What a Minibinder Needs to Fit 7,8-Dihydroneopterin Aldolase

A phenylalanine set between two arginines in a loop is the most distinctive residue of this site on bacterial 7,8-dihydroneopterin aldolase. Beside that loop run strands that mix leucines with charged side chains. All structures here are predictions, and every ranking is computed from them rather than measured.

The target sequence: MGDIVEIKDLLLRTIIGTNDDERINRQDVLINIKMTTDTRTAGQSDDIEHTVNYRTVTKQVIQLVEHSSFLLVERLAEEIAAICLQTPRVEAVRVSVEKPGAVRFARSVGVTIDRVREPGVRQ

The starting design, a helical minibinder of 87 residues: MSEEEAREIIEILKRLVEEIEAGGDDKGRRNLAFLIARLADAVARNNKGFVRHVLPFARRSLAEVRSLSEEVRAKAEEAIERLARYA

Co-folded model of the target and the binder:
């Protein structure tokens, strides 16, 4: 069981969805990210090199999302997870992407995925 | 802002979510209600940065919802102005 580094309630706008109006009108998306890592070394040493750089991850996610036009929230979530897993010391990630108001009777709909770092994908 | 003023704002926002949802169910109302609920949460956590970030989204959402009554729209506009002073 590892420690969690969290990016909570990252609200952005993007082109997402398959409907004709969705292809040309930007929508709000709410993103939540939980990255599994070991924070004990950083907490004991107060050394930034021993923790996840969530500022860098956040900047990369914002850049991806705001310049993307994916059809599926699942695909957007996969790309966000890939950014997280490419980040040093991130062992696993849970990514949630929500589309507020997209479906009748629901405040939001979305996907939550869990991904782990693949063996042999290292720097 | 005082703790009492924050509690008042939170109650106003929660009531507003209920009023928006009671008046109908369309994409615009759902998006607006979602954002206002997130704002209430942010005030409860004293997260001024998140409030400042969400306010433009809420203003845009409010402008896009055509189905709101004049009364509910006025309440939403007033709430947004109070949040702008809070943050």
């Amino acid at each position: 069981m590892g420690d969690i580094v969290e990016i909570k309630d990252l609200l952005l706008r993007t082109i997402i969805g398959t409907n004709d109006d969705e292809r040309i009108n930007r929508q709000d998306v709410l993103i939540n990210i939980k990255m599994t890592t070991d924070t004990r070394t950083a907490g004991q040493s107060d050394d930034i090199e021993h923790t996840v750089n969530y500022r860098t991850v956040t900047k990369q996610v914002i850049q991806l999302v705001e310049h993307s036009s994916f059809l599926l929230v699942e695909r957007l979530a996969e790309e966000i997870a890939a950014i997280c897993l490419q980040t040093p010391r991130v062992e696993a990630v849970r990514v949630s992407v929500e589309k507020p108001g997209a479906v009748r009777f629901a405040r939001s709909v979305g996907v939550t995925i869990d991904r782990v770092r693949e063996p042999g994908v290292r720097q | 802002m005082s703790e009492e003023e924050a509690r008042e704002i939170i109650e106003i926002l929660k009531r507003l979510v209920e009023e928006i949802e009671a008046g109908g169910d369309d994409k615009g109302r759902r998006n607006l209600a979602f954002l206002i609920a997130r704002l209430a949460d942010a005030v409860a956590r004293n997260n001024k940065g998140f409030v400042r970030h969400v306010l433009p989204f809420a203003r845009r959402s409010l402008a896009e919802v055509r189905s709101l009554s004049e009364e509910v729209r006025a309440k939403a506009e007033e709430a947004i102005e109070r949040l702008a002073r809070y943050a």

Every mutation is in the binder, and each variant is made from the parent sequence, meaning the best design up to that point.

Q: Binder D25, in a loop, lies against target F105 and hydrogen-bonds to its backbone. F34, in helix 2, touches target L30, P100 and S108, while F57, in helix 3, covers target L11, L12, R13 and D28. What follows from D to L at position 25, F to M at position 34 and F to D at position 57?

A: The variant ranks worse, and the prediction cannot place it reliably. Losing both aromatic rings plausibly removes useful packing, though no single mutation can be blamed.

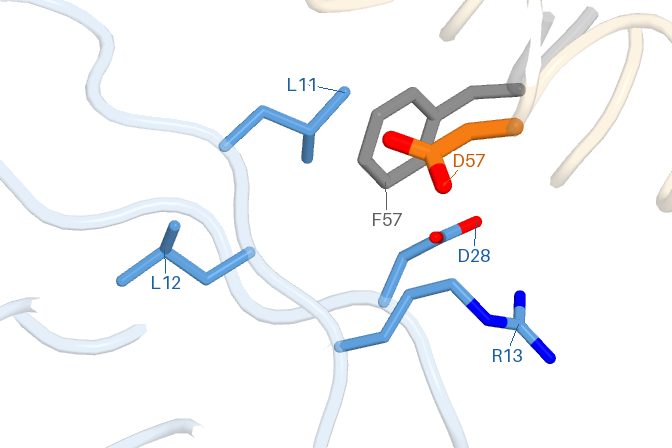
F to D at position 57, with the old side chain gray, the new one orange, and target L11, L12, R13 and D28 blue. Each close-up shows one of several predicted models, with close polar atoms joined by dashes; some don't hold up in repeat predictions, and the text doesn't count them.

Q: Binder E21, in helix 1, forms a salt bridge with target R107, and S61, in helix 3, has no consistent partner. How do E to Y at position 21 and S to R at position 61 fare?

A: Together they rank worse. No dependable arrangement of the complex emerges, so there are no contacts to explain why.

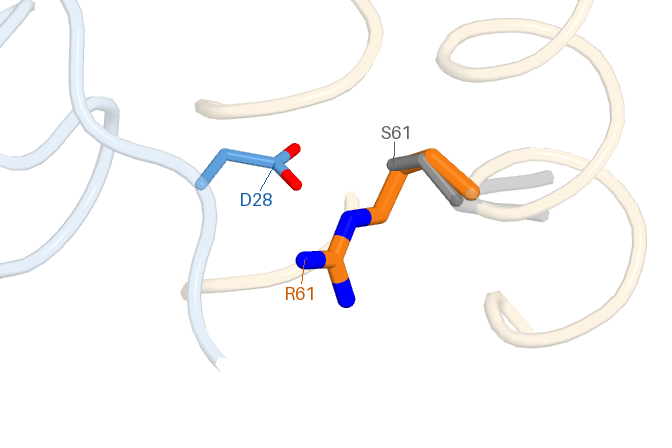
S to R at position 61, with target D28.

Q: Suppose E to Y at position 21, again replacing the partner of target R107, comes with F to Y at position 50, where the helix 3 phenylalanine rests against target D9. What then?

A: This pair ranks better and enters the parent sequence. Y21 finds no regular partner, while Y50 keeps the packing and adds a hydrogen bond to the backbone of target D9. The added hydroxyl is a likely contributor, although it is not tested alone.

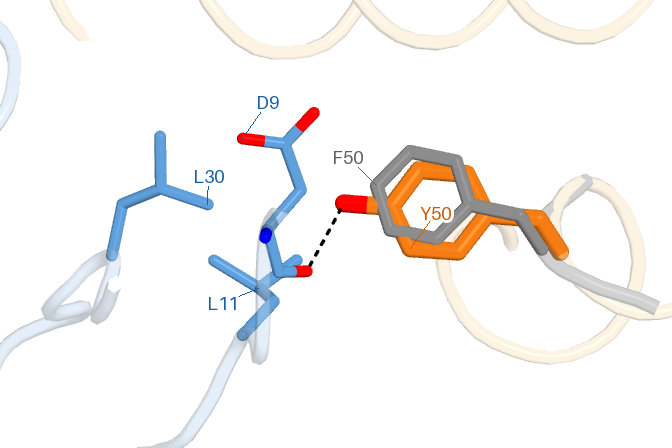
F to Y at position 50, with target D9, L11 and L30.

Q: Binder D25 now lies against target R104 in a salt bridge, and N31, in helix 2, hydrogen-bonds to target D28. What about D to H at position 25 with N to R at position 31?

A: The result ranks better, and both mutations are carried forward. H25 touches target R104 and F105, and R31 hydrogen-bonds to target Q27. Binder K27 gives up its own bond to that glutamine, and L35 leaves target L11. Broader loop coverage or arginine's reach may outweigh these losses.

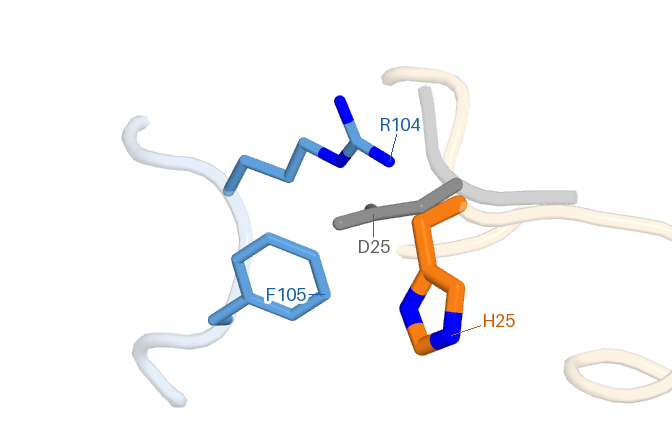
D to H at position 25, with target R104 and F105.

Q: Binder H25 meets target R104 and F105, R31 bonds to target Q27, and F34 now sits against target P100 and R107. Where do H to L at position 25, R to S at position 31 and F to W at position 34 lead?

A: To a variant that ranks far worse. L25 keeps the loop contacts, S31 only grazes target P100, and W34 adds target L11 and L30. Binder R30 also gains a bond to the backbone of target A102. Perhaps the lost R31 bond matters more, or tryptophan fits poorly despite touching more.

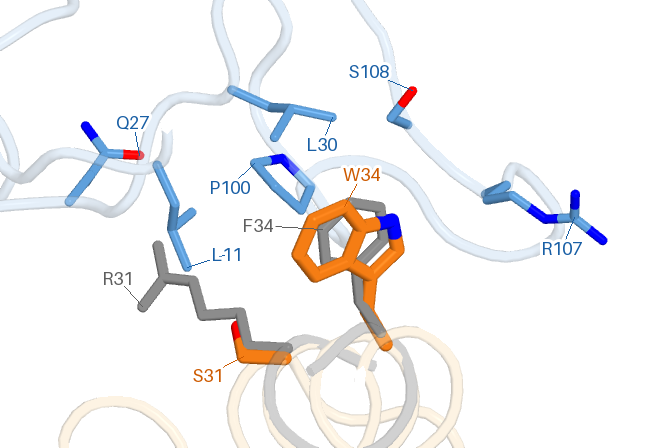
F to W at position 34 and R to S at position 31, with target L11, Q27, L30, P100 and R107.

Q: Binder R30, in helix 2, bonds to the backbone of target G101 and lies along G101, V103 and R104. F57 spans target L11, L12, R13 and D28. What do R to A at position 30 and F to Y at position 57 do?

A: The ranking hardly moves, and the parent sequence stays. A30 merely brushes target G101 and A106, while Y57 keeps its packing and bonds to the backbone of target L11. Binder K27 and R31 settle against target A102 and G101, respectively, which may offset the missing arginine.

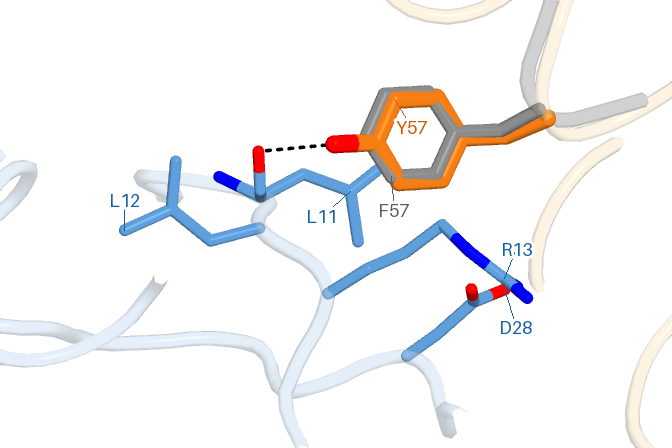
F to Y at position 57, with target L11, L12, R13 and D28.

Q: Take H to E at position 25, beside target R104 and F105, with P to R at position 56, a helix 3 site with no stable contact. Does the ranking change?

A: It stays about level, so neither is kept. E25 touches only target F105, R56 finds no partner, and binder L35 regains target L11. Histidine appears replaceable here.

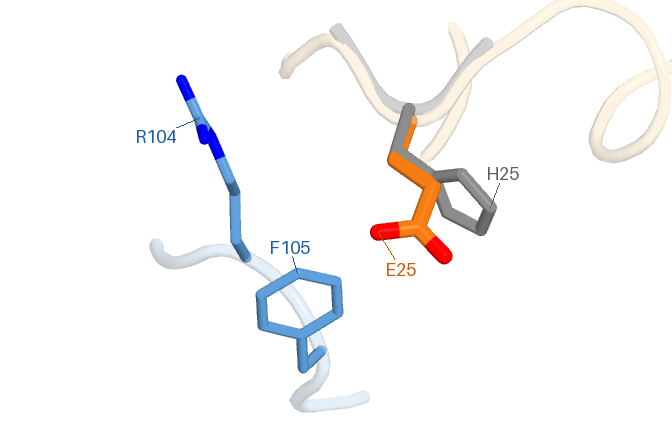
H to E at position 25, with target R104 and F105.

Q: What if H to Y at position 25, at the same loop contact, accompanies F to V at position 34, where the ring meets target P100 and R107?

A: That variant ranks far worse and has no trustworthy predicted placement. Valine is short and favors helices less, making it a reasonable suspect, but the tyrosine could contribute.

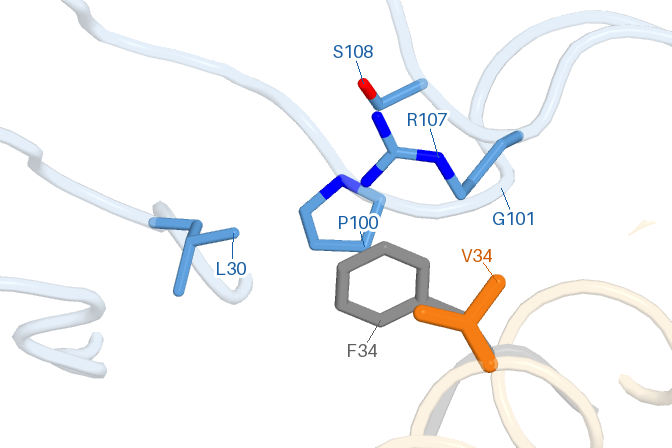
F to V at position 34, with target L30, P100, G101, R107 and S108.

Q: In helix 3, binder H53 hydrogen-bonds to the backbone of target L11, and F57 covers target L11, L12, R13 and D28. How do H to Y at position 53 and F to Y at position 57 compare with the parent sequence?

A: They rank far worse. Both tyrosines touch target L11 and bond to its backbone, so the contacts do not explain the fall. Since Y57 is tolerated in an earlier variant, suspicion falls on Y53 or the combination.

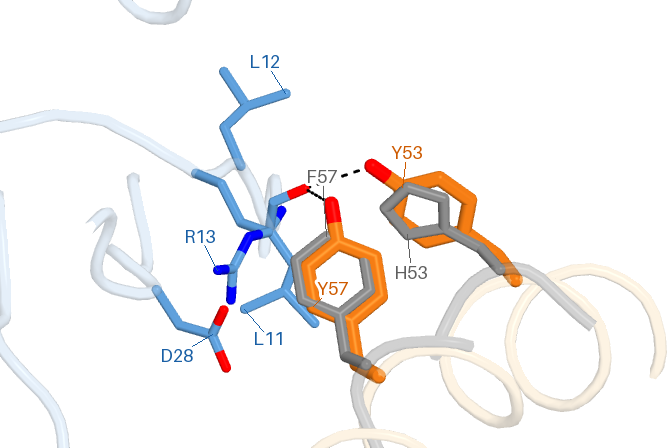
F to Y at position 57 and H to Y at position 53, with target L11, L12, R13 and D28.

Q: Binder R60, in helix 3, lies against target R13, positive beside positive. What comes of R to E at position 60 plus H to W at position 53, the backbone partner of target L11?

A: The variant ranks about the same and is set aside. W53 keeps the backbone bond, and E60 forms a salt bridge with target R13. Binder R31 pairs with target D28 but nears R13, while F57 loses target D28. Gains and losses may cancel.

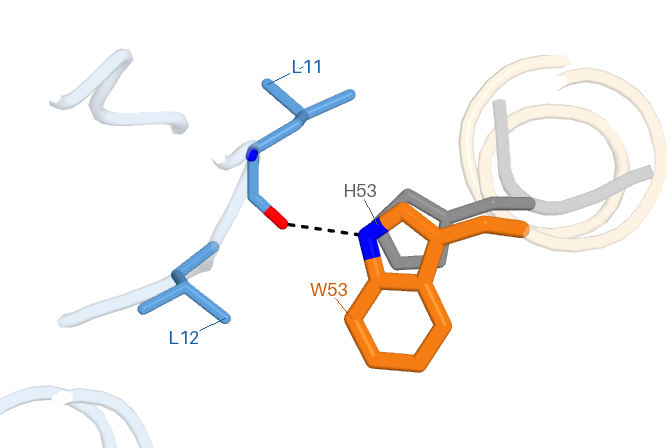
H to W at position 53, with target L11 and L12.

Q: Binder K27, in helix 2, skims target G101, R60 faces target R13, and S61 lacks a partner. What is the effect of K to Q at position 27, R to D at position 60 and S to R at position 61?

A: The variant ranks better and becomes the parent sequence. Binder Q27 lightly touches target G101 and A102, and L35 returns to target L11. D60 forms a salt bridge with target R13, and R61 forms one with target D28 despite lying near R13. Matching both charges probably helps, and the neighboring aspartate may explain why R61 fares differently this time.

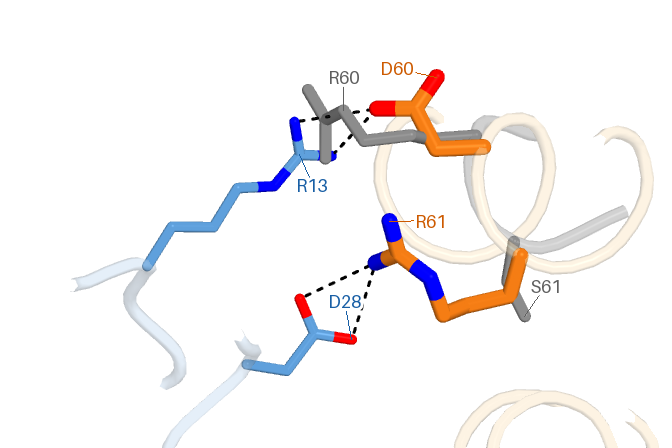
R to D at position 60 and S to R at position 61, with target R13 and D28.

Q: Binder H25 rests on target R104 and F105, R30 bonds to the backbones of target G101 and V103 near the positive R104, and P56 grazes target R13. What about H to D at position 25, R to K at position 30 and P to A at position 56?

A: This ranks better, and all three join the parent sequence. D25 keeps the packing and bonds to the backbone of target F105, K30 bonds to the backbones of target V103 and A106, and A56 still grazes target R13. Binder E18 forms a salt bridge with target R107, Y21 rests on that arginine, and F34 exchanges it for target E98. A closer fit to the loop seems likely, and removing proline may steady helix 3.

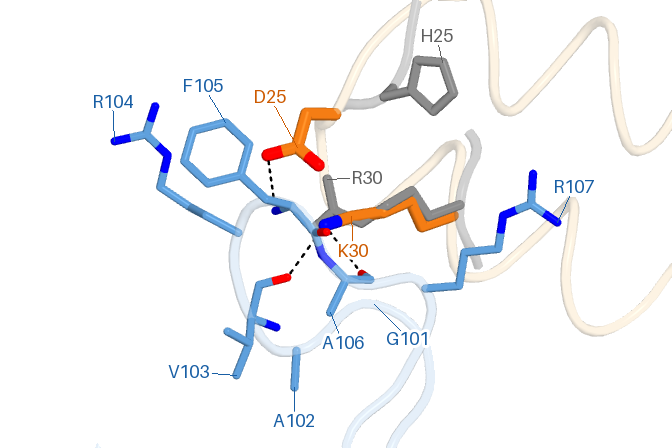
R to K at position 30 and H to D at position 25, with the target loop from G101 to R107.

Q: With binder D25 on target R104 and F105, and R61 paired with target D28, how do D to W at position 25 and R to A at position 61 rank?

A: Far worse. W25 touches target F105 without the backbone bond, and A61 has no lasting contact. Binder R31 takes over target D28, but E18, F34 and R38 lose target R107, E98 and L30, respectively. Removing polar anchors from both the loop and the strands may shift the whole interface.

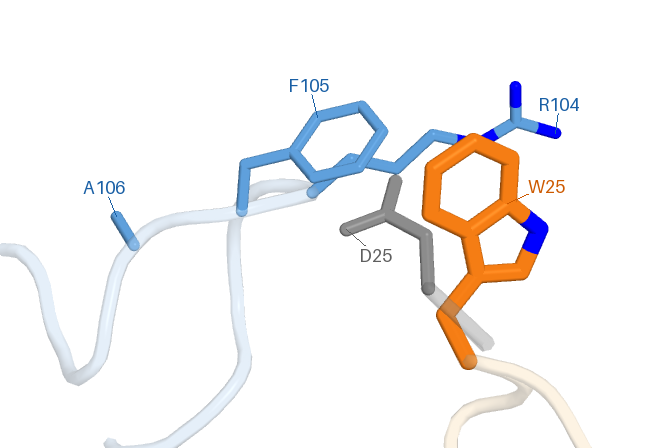
D to W at position 25, with target R104, F105 and A106.

Q: Binder R31 bonds to target Q27, and F34 sits among target L30, E98, P100 and S108. What happens with R to K at position 31 and F to L at position 34?

A: The pair ranks far worse. Each new side chain touches only target P100. Salt bridges from binder E18 to target R107 and from binder R45 to target D9 disappear. Conserving charge and hydrophobicity is apparently insufficient when shape changes.

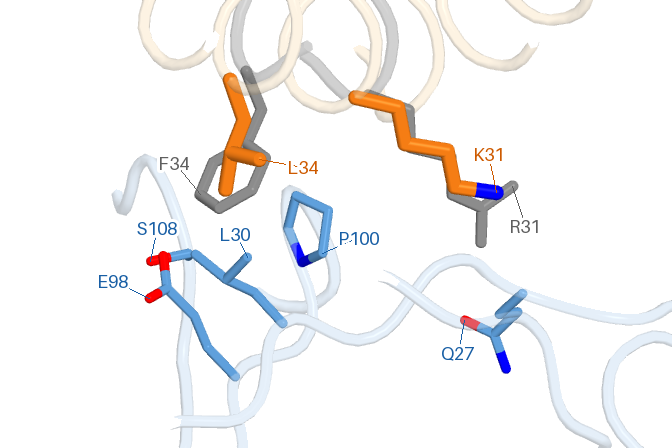
F to L at position 34 and R to K at position 31, with target Q27, L30, E98, P100 and S108.

Q: Binder E18, R31 and D60 engage target R107, Q27 and R13, respectively. What results from E to D at position 18, R to I at position 31 and D to R at position 60?

A: A variant that ranks far worse. D18 loses its partner, I31 only skims the target, and R60 puts a positive charge beside target R13. Binder D25 gains a salt bridge with target R104, but D25 and K30 each lose a backbone bond. Shorter reach and charge repulsion are both plausible causes.

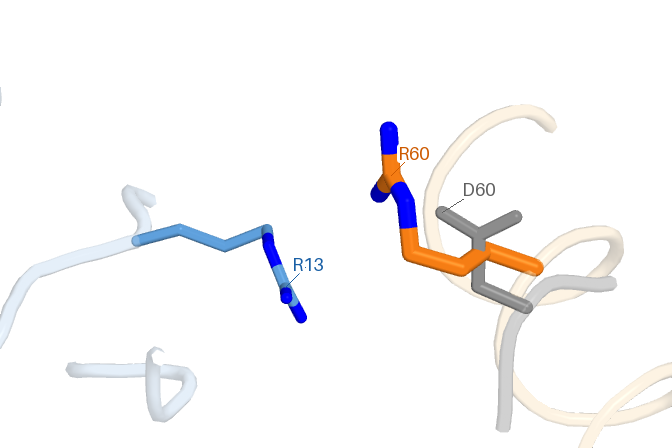
D to R at position 60, with target R13.

Q: Consider K to A at position 30, where lysine bonds to the backbones of target V103 and A106, with F to L at position 34, amid target L30, E98, P100 and S108. Where does this land?

A: It ranks far worse. A30 scarcely reaches the loop, L34 retains only target P100, and binder E18, D25 and R45 lose polar contacts. Alanine at position 30 is tolerated in an earlier parent sequence, so leucine is the likelier cause, though unproven.

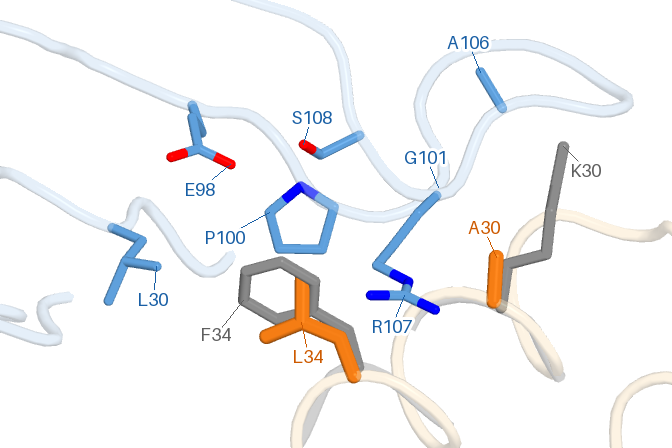
F to L at position 34 and K to A at position 30, with target L30, E98, P100, G101, A106 and S108.

Q: Binder R45, in helix 2, pairs with target D9 near target K8, while Y50 and H53 bond to the backbones of target D9 and L11. What do R to K at position 45, Y to F at position 50 and H to V at position 53 bring?

A: The combination ranks far worse. K45 stays near target K8 without the salt bridge, and neither F50 nor V53 has a side chain that can hydrogen-bond. Binder R38 and V54 also lose their hold on target D9 and L11, respectively. The polar attachment along this stretch probably matters.

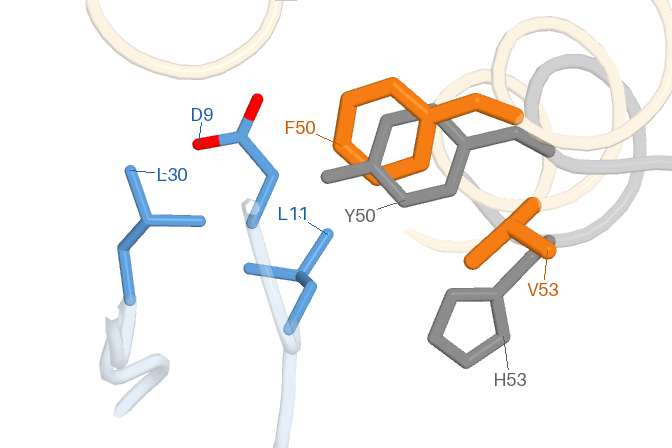
Y to F at position 50 and H to V at position 53, with target D9, L11 and L30.

The best design overall carries Y21, Q27, K30, R31, Y50, A56, D60 and R61, with position 25 back at its original aspartate. It ranks far better than the start, and its interface is predicted with confidence.

Its sequence: MSEEEAREIIEILKRLVEEIYAGGDDQGRKRLAFLIARLADAVARNNKGYVRHVLAFARDRLAEVRSLSEEVRAKAEEAIERLARYA

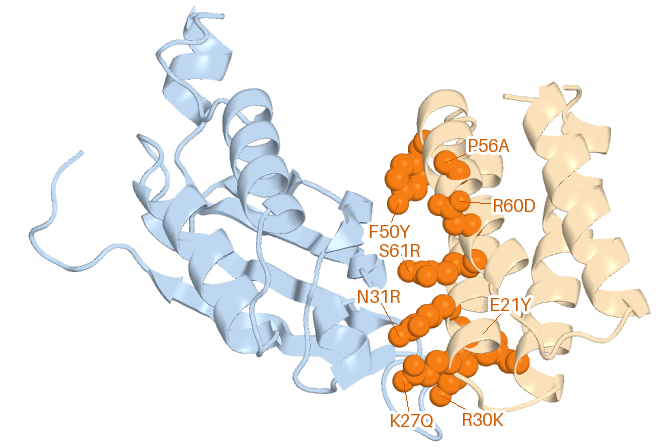
The whole final complex, with the target pale blue, the binder pale orange and side chains that differ from the start as orange spheres.

The predictions favor an aromatic center, with binder F34 against target L30 and P100 and a ring at position 57 over target L11 to R13. Around it they favor side chains that hydrogen-bond to the target's backbone: Y50 and H53 along target D9 and L11, and D25 and K30 at the loop bearing target F105. Binder R31 reaches target Q27, and complementary charges complete the fit, with E18 facing target R107, R38 and R45 facing target D9, and D60 and R61 facing target R13 and D28.

The changes to avoid, each seen only alongside other mutations, are replacing binder F34 or R31, putting tyrosines at both positions 53 and 57, removing the hydrogen-bonding groups at positions 50 and 53, and undoing the charge pair at positions 60 and 61. Added bulk or extra contacts alone do not ensure stronger predicted binding.